Designing a minibinder against a Chloroflexota acyltransferase

The binder covers a largely hydrophobic surface formed by the target's N-terminal helix and a leucine- and arginine-rich stretch from much later in the chain. The target is a phospholipid/glycerol acyltransferase domain-containing protein from Chloroflexota, and the binder is an 80-residue miniprotein with three helices. Every structure and outcome here is computed, and none has been measured.

Target sequence: MNRTTLRTLIRLALRLLSRVTASGLEGLPRSGGYILAVNHLSRVDPPLMFSLIERDQVTALVAEKYKKQPFFRWIIHLVDGIWINRGEADLHALRQARDYLRGGGVLGIAPEGTRSHTGALMPAKTGVAYLADKAGVPVVPAAISGTNGAVWQLLRLRRPAIQIQFGAPLTFPPIQRGAREAALQRNTDEIMCQIAAMLPEQYRGVYADHPRLKELLEAAPRTQAGGDGQ

Starting binder sequence: SRPLTDADNAEAVVAIRAYDAQIDVLLEAEDYQGALNKLRELYSLFAGKGFDEPAAIVLGITKRQKFRVDVHNALEGKHN

Backbone model:
Amino acid sequence: MNRTTLRTLIRLALRLLSRVTASGLEGLPRSGGYILAVNHLSRVDPPLMFSLIERDQVTALVAEKYKKQPFFRWIIHLVDGIWINRGEADLHALRQARDYLRGGGVLGIAPEGTRSHTGALMPAKTGVAYLADKAGVPVVPAAISGTNGAVWQLLRLRRPAIQIQFGAPLTFPPIQRGAREAALQRNTDEIMCQIAAMLPEQYRGVYADHPRLKELLEAAPRTQAGGDGQ
Amino acid sequence: SRPLTDADNAEAVVAIRAYDAQIDVLLEAEDYQGALNKLRELYSLFAGKGFDEPAAIVLGITKRQKFRVDVHNALEGKHN
Repeated sequence: MNRTTLRTLIRLALRLLSRVTASGLEGLPRSGGYILAVNHLSRVDPPLMFSLIERDQVTALVAEKYKKQPFFRWIIHLVDGIWINRGEADLHALRQARDYLRGGGVLGIAPEGTRSHTGALMPAKTGVAYLADKAGVPVVPAAISGTNGAVWQLLRLRRPAIQIQFGAPLTFPPIQRGAREAALQRNTDEIMCQIAAMLPEQYRGVYADHPRLKELLEAAPRTQAGGDGQ
Repeated sequence: SRPLTDADNAEAVVAIRAYDAQIDVLLEAEDYQGALNKLRELYSLFAGKGFDEPAAIVLGITKRQKFRVDVHNALEGKHN
């Protein structure tokens, strides 16, 4: 079975579970590697993103703790996921991710490092900015909403409405050794504020008052794309 | 299971997309039994026809939808 057939089957499965609306797909790079940086709300976020990205090489960076769960192990195997030891510097996984990106692959990463149980953005880790610099690839920010609380809606035989918005690719200047920590944090904040700008106000979390988010909102036409009113 | 050719994969994609569109209409109408019936039809197009990997995935999806139908019927006091 090829990846197109698998994506098509995953889309069918997701239709039974949810009503997905996606925007901004037309702006995705058609060639070359990139990081897909997305907020993480639910266990369905990785297969959902896989179903929407029409590239030959698409995978995700996955916490090693999910190896213990047979369902996640099966899904991650289907997409050739890269396992990482959460909370530790995993140089092997980071080298695998870098090489995948340099090889033209698309790598999904949650900059927060874990799921948000409230739906609101949490403080991000700098790993996404690190990989973007080491691989020399752009970062596409993406915002997902509506997957929080989906289990309760499914018990009521309902299809939660899921909104996904893809932002424009972000390209960062190469990071100099003497300013690495500050540049990693600045680039991480840029990625997260781009995500926050595409989320409804109530989901912006710790980034809601960030000066960079204010600039982005003031510079853009007032948009309600990705609004989750459910 | 045997490897699927490019032609096999194209045929599977066409069938899955056609059923996905029909299932969308049925789910929008809250016809959960109708959606289950369509999933069973799609399964039968693949099972025993050399499409073992797609068939296995469709079967898993079908079992999940059957659970939804069974819960719905139990809540409405219906029997199937």

Each mutant is made from the best design so far and compared with it. All swaps are in the binder, and residues belong to the binder unless marked as the target's.

1. Problem: What does p.Gly60Trp, in helix 3, do to the starting design? Solution: The mutant comes out far behind in the prediction and is dropped. Gly60 has no stable contact with the target, and with tryptophan there the binder cannot be placed reliably. The position lies near target Leu9, Ala13 and Trp74, so the large ring probably has too little room.

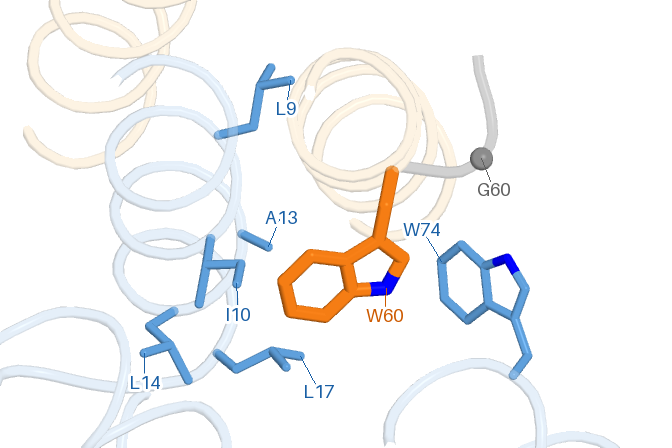
The p.Gly60Trp swap is overlaid on the earlier pose near target Leu9, Ala13 and Trp74, with the old residue gray, the new one orange and the target blue. Throughout, dashed lines are the polar contacts of just the one model drawn; the text goes by what most predictions agree on, which may be fewer bonds.

2. Problem: How do p.Asp20Pro and p.Asp24Arg in helix 1 fare with p.Ile57His and p.Ile61Phe in helix 3? Solution: Together they come out far behind in the prediction, and none is kept. Both aspartates originally form salt bridges with target Arg15, while Ile57 rests against target Met1 and Leu9, and Ile61 against target Ala13 and Leu16. The mutant has no dependable binding position. Proline may break the helix, arginine may repel target Arg15, and the rings may fit poorly, but these effects cannot be separated.

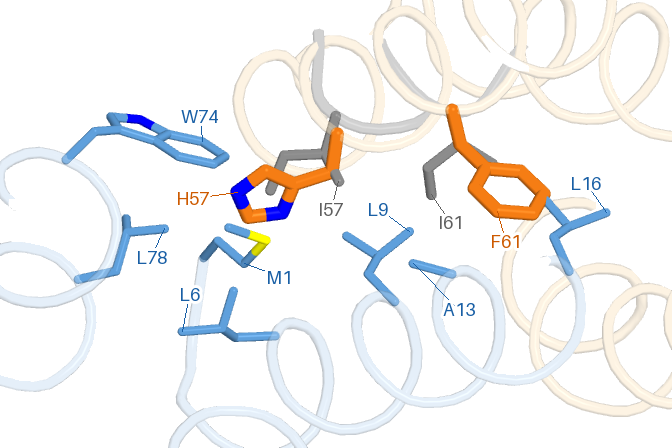
The p.Ile61Phe and p.Ile57His swaps are overlaid on the earlier pose beside target Met1, Leu9, Ala13 and Leu16.

3. Problem: What follows from p.Ile16Val, p.Asp24Leu and p.Leu27Gln in helix 1, plus p.Val71Ala in helix 3? Solution: This mutant comes out ahead in the prediction and becomes the best design so far. Val16 keeps the isoleucine's contacts with target Thr8, Leu9 and Leu12. Leu24 gives up the salt bridge to target Arg15, and position 71 still only grazes target Leu155. Gln27 leaves target Arg15 and Arg159 but stays against target Leu16, adding a hydrogen bond to its backbone that leucine's side chain cannot make. That bond may help, though no single swap can take the credit.

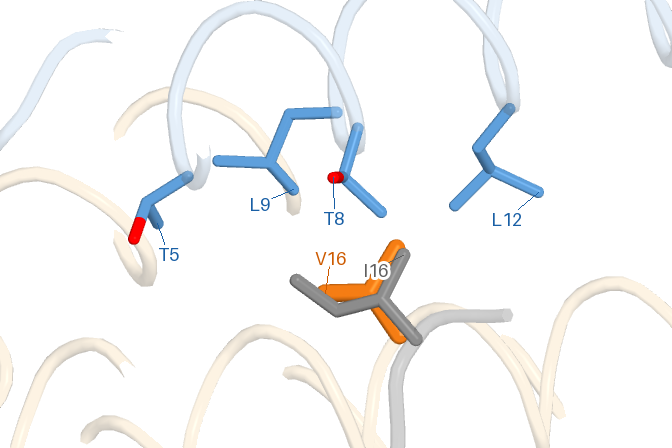
The p.Ile16Val swap is shown with target Thr5, Thr8, Leu9 and Leu12.

4. Problem: Does p.His79Glu, in the C-terminal tail, change anything? Solution: The prediction puts it about level, so His79 stays. Neither histidine nor glutamate makes lasting contact with the target, which probably explains why the added negative charge matters so little.

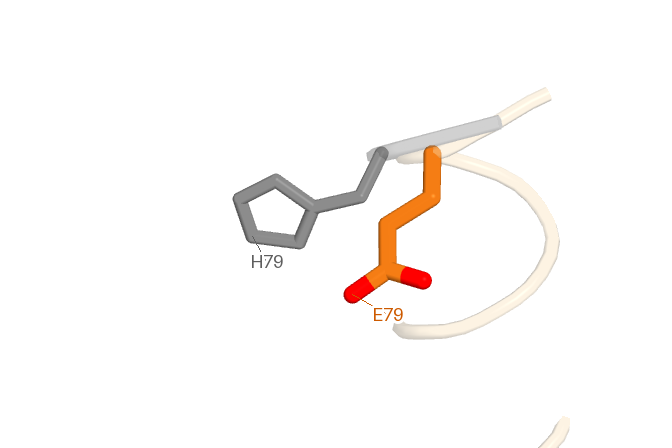
The p.His79Glu swap is shown, with no target residue close enough to draw.

5. Problem: What is the effect of p.Arg68Leu in helix 3? Solution: It comes out far behind in the prediction, and arginine is retained. Arg68 hydrogen-bonds to the backbones of target Leu16 and Leu154 and lies against target Leu17, Leu154 and Leu157, linking both parts of the site. With leucine, no trustworthy complex emerges. Although the surroundings are greasy, this position seems to need a long side chain with a polar tip.

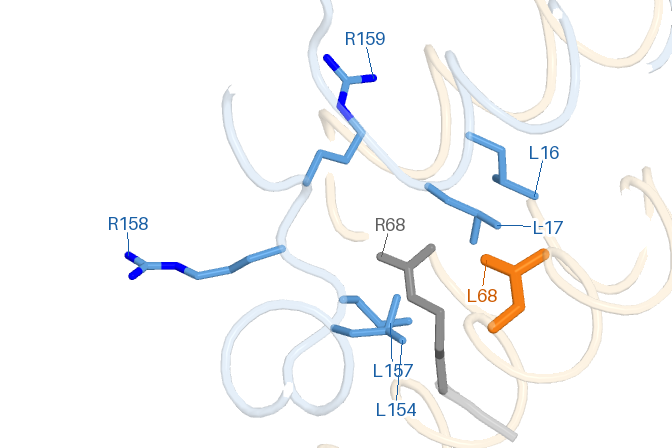
The p.Arg68Leu swap is overlaid on the earlier pose among target Leu16, Leu17, Leu154 and Leu157.

6. Problem: How does p.Ile61Met, in helix 3, compare? Solution: Methionine comes out behind in the prediction and is set aside. In the best design so far, Ile61 contacts target Ala13, whereas Met61 also reaches target Leu9, Leu12 and Leu16. Elsewhere some contacts appear, but Gln65 loses target Leu16 and Arg68 loses target Leu17. The longer, more flexible side chain may shift how helix 3 sits, so touching more of the target need not be an improvement.

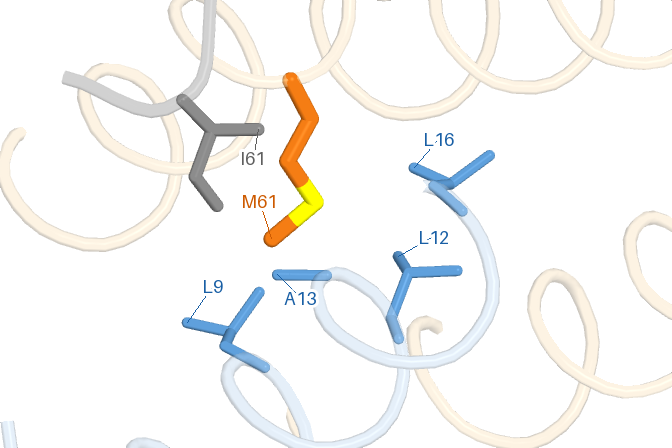
The p.Ile61Met swap is shown with target Leu9, Leu12, Ala13 and Leu16.

7. Problem: Where does p.Val69Met, also in helix 3, leave the design? Solution: It comes out ahead in the prediction, making this the best design so far. Both valine and methionine only brush target Leu157, so direct contact does not explain the gain. Nearby, Tyr32 and His72 gain hydrogen bonds to the backbones of target Leu157 and Leu155, respectively, while Phe67 loses target Leu155. Methionine generally suits a helix better than valine and may act through the binder's own structure.

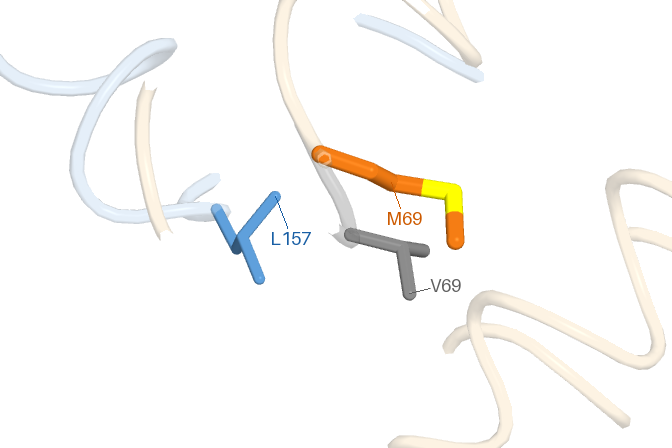
The p.Val69Met swap is shown beside target Leu157.

8. Problem: What does p.Arg68Leu do with Met69 next to it? Solution: Again the mutant comes out far behind in the prediction and is discarded. Here Arg68 hydrogen-bonds to the backbone of target Leu16 and leans on target Leu17 and Leu157, while the leucine version has no reliable placement. The same result in two backgrounds supports the inference that reach and polarity matter here.

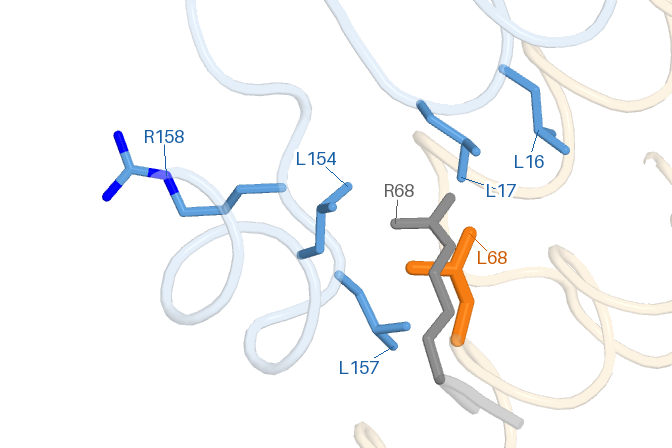
The p.Arg68Leu swap is overlaid on the earlier pose near target Leu16, Leu17 and Leu157.

9. Problem: What about p.Asn9Asp and p.Val13Phe in helix 1, with p.Tyr32Phe in helix 2 and p.Glu76Lys in helix 3? Solution: The set comes out far behind in the prediction and is not carried forward. Before the swaps, Asn9 hydrogen-bonds to target Thr5 and the backbone of target Asn2, Val13 sits against target Thr4 and Thr5, and Tyr32 bonds to the backbone of target Leu157. Glu76 has no regular partner on the target. Afterward the binder's position is uncertain. Losing asparagine's donor group or crowding the threonines could be responsible, but neither is isolated.

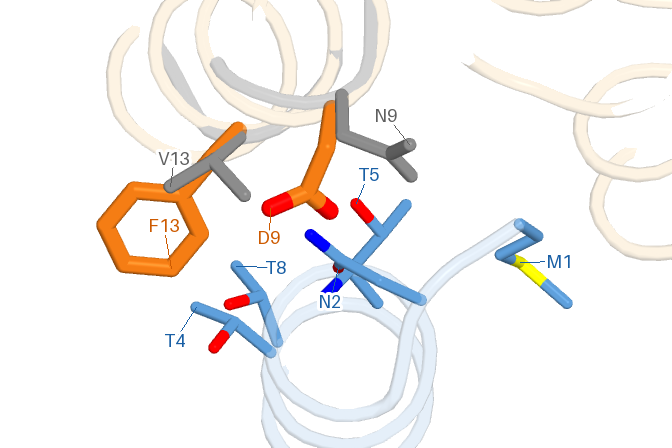
The p.Asn9Asp and p.Val13Phe swaps are overlaid on the earlier pose near target Asn2, Thr4 and Thr5.

10. Problem: What happens with p.Val16Met in helix 1? Solution: In the prediction it comes out behind, so valine remains. Val16 nestles against target Thr8, Leu9 and Leu12. Met16 keeps the first two but trades target Leu12 for target Thr5, and the backbone of Asn9 loses its hydrogen bond to that threonine. A compact, branched side chain appears to fit this spot better.

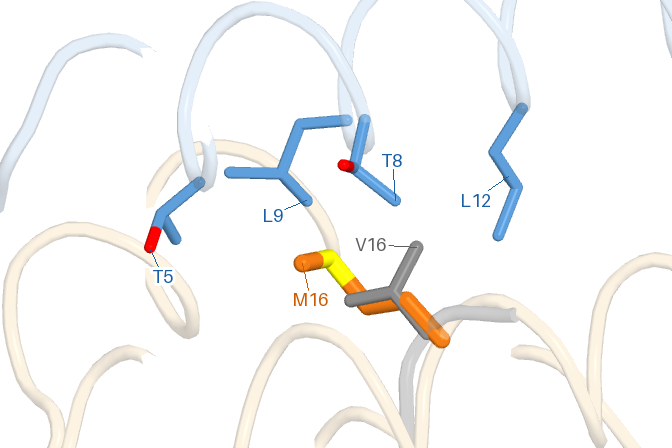
The p.Val16Met swap is shown with target Thr5, Thr8, Leu9 and Leu12.

11. Problem: How does the design respond to p.Gln65Met in helix 3? Solution: The swap comes out behind in the prediction and is not adopted. Gln65 lies against target Leu16, but Met65 only skims target Leu16 and Leu17. Although Ile23 and Leu39 gain contact with target Leu16, Arg68 loses target Leu157 and His72 loses its bond to target Leu155. Glutamine may hold this part of the helix in a better position, despite being less hydrophobic.

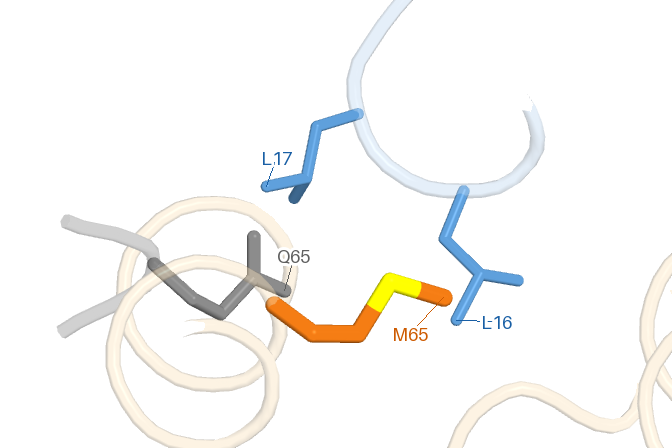
The p.Gln65Met swap is shown beside target Leu16 and Leu17.

12. Problem: What comes of p.Val16Ile and p.Arg17Lys in helix 1, with p.Ile61Leu and p.Arg64Leu in helix 3? Solution: They come out about even in the prediction, and the best design so far stands. Ile16 and Leu61 keep the same target partners as the residues they replace, consistent with both sites accepting similar branched side chains. Lys17 meets target Thr8 more fully, and Leu64 gains contact with target Leu17. Meanwhile Gln65 loses target Leu16 and His72 loses its bond to target Leu155, so gains and losses may cancel.

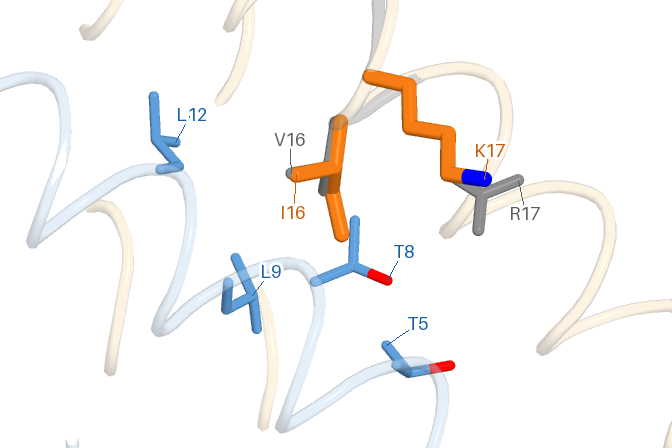
The p.Val16Ile and p.Arg17Lys swaps are shown with target Thr8, Leu9 and Leu12.

13. Problem: How do p.Asn9Gln, p.Ala12Leu and p.Asp20Phe in helix 1 perform with p.Leu39Ala in helix 2? Solution: This mutant comes out far behind in the prediction and is dropped. It has no convincing arrangement on the target. The swaps lengthen the hydrogen-bonding residue at position 9, add bulk where Ala12 just reaches target Thr5, and remove Asp20's salt bridge with target Arg15. Leu39 only grazes target Leu12 and Leu16, but shrinking it could loosen the binder's core. Any of these might contribute.

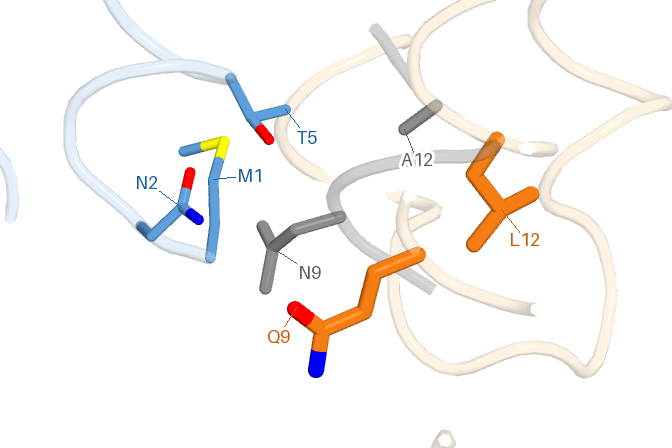
The p.Asn9Gln and p.Ala12Leu swaps are overlaid on the earlier pose near target Met1, Asn2 and Thr5.

14. Problem: What does p.Glu28Met, in helix 1, do? Solution: It comes out level in the prediction, and Glu28 is kept. The glutamate forms a salt bridge with target Arg159 in the starting design but by now only brushes it, as does methionine. The charge apparently contributes little at this edge.

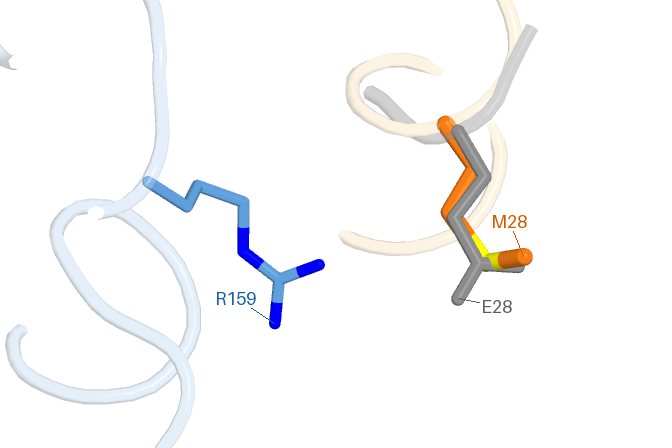
The p.Glu28Met swap is shown beside target Arg159.

15. Problem: What results from p.Gln65Glu, p.Arg68Lys, p.Ala71Met and p.His72Asp, all in helix 3? Solution: The group comes out behind in the prediction and is set aside. Glu65 has only glancing contact with target Leu16 and Leu17. Lys68 still touches target Leu157 but lacks arginine's contact with target Leu17 and its bond to the backbone of target Leu16. Asp72 loses histidine's hold on target Leu155, Arg156 and Leu157. Met71 does reach target Leu157, but Gln27 and Tyr32 also lose their bonds to the target backbone. The combined loss of hydrogen bonds is a plausible cause, with no single swap identified.

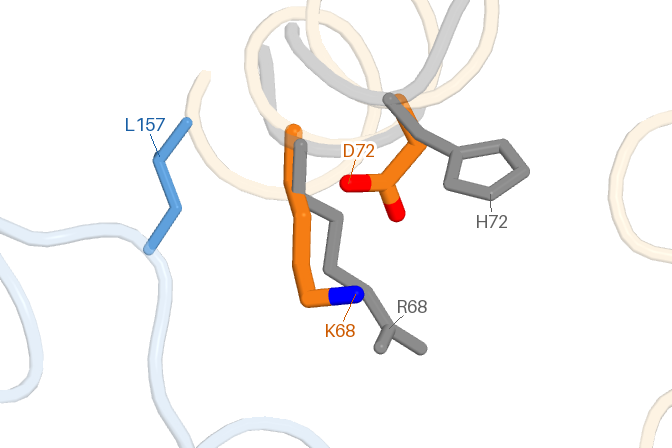
The p.Arg68Lys and p.His72Asp swaps are shown near target Leu157, with the old binder overlaid on the new pose.

16. Problem: How does p.Tyr32Phe, in helix 2, fare alone? Solution: The prediction has it roughly level, so tyrosine stays. Phe32 keeps the ring against target Leu157 but cannot hydrogen-bond to its backbone, while Arg64 and His72 gain contacts with target Leu17 and Leu155, respectively. The hydroxyl seems dispensable, which suggests this swap alone does not explain mutant 9.

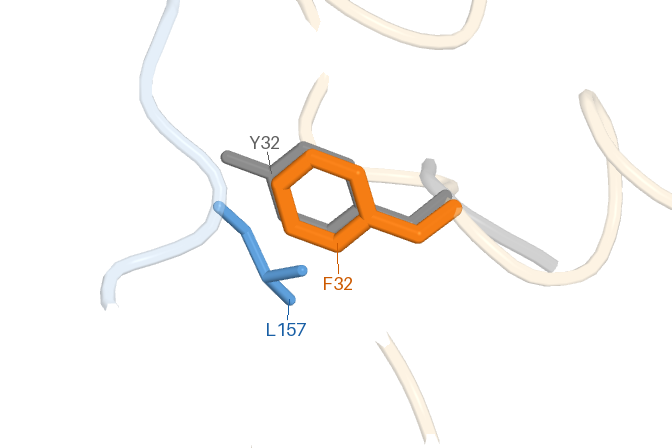
The p.Tyr32Phe swap is shown beside target Leu157.

The best design overall is mutant 7, which carries p.Ile16Val, p.Asp24Leu, p.Leu27Gln, p.Val69Met and p.Val71Ala. It comes out ahead of the starting design in the prediction, with a confidently modelled interface.

Final binder sequence: SRPLTDADNAEAVVAVRAYDAQILVLQEAEDYQGALNKLRELYSLFAGKGFDEPAAIVLGITKRQKFRMDAHNALEGKHN

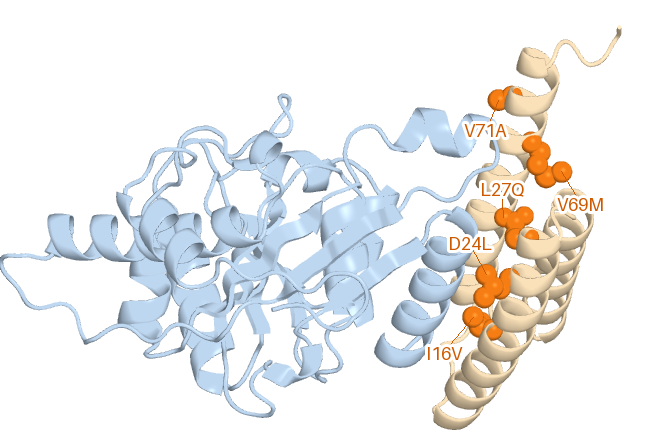
The final complex is shown with the target pale blue, the binder pale orange and side chains that differ from the start as orange spheres.

What does this target want from a binder? Along its N-terminal helix, the predictions favor branched hydrophobic side chains: valine or isoleucine at binder position 16, and isoleucine or perhaps leucine at 61. Val13 and Ile57 extend that surface. Asn9 bonds to target Asn2 and Thr5, Asp20 pairs with target Arg15, and Gln27 bonds to the backbone of target Leu16, though none of these five is tested alone. Glu53 adds hydrogen bonds to target Met1 and Trp74.

Where the two parts of the site meet, the predictions most clearly favor Arg68, which combines hydrophobic contact with hydrogen bonding to the target backbone. They also favor glutamine at 65 and methionine at 69, and accept either tyrosine or phenylalanine at 32. His72 and Leu75 cover the region around target Leu155, while positions 28 and 79 tolerate the swaps tried. The predictions argue against tryptophan at 60, leucine at 68 and methionine at 16, 61 or 65: even on this greasy surface, they do not reliably reward a larger or more hydrophobic side chain.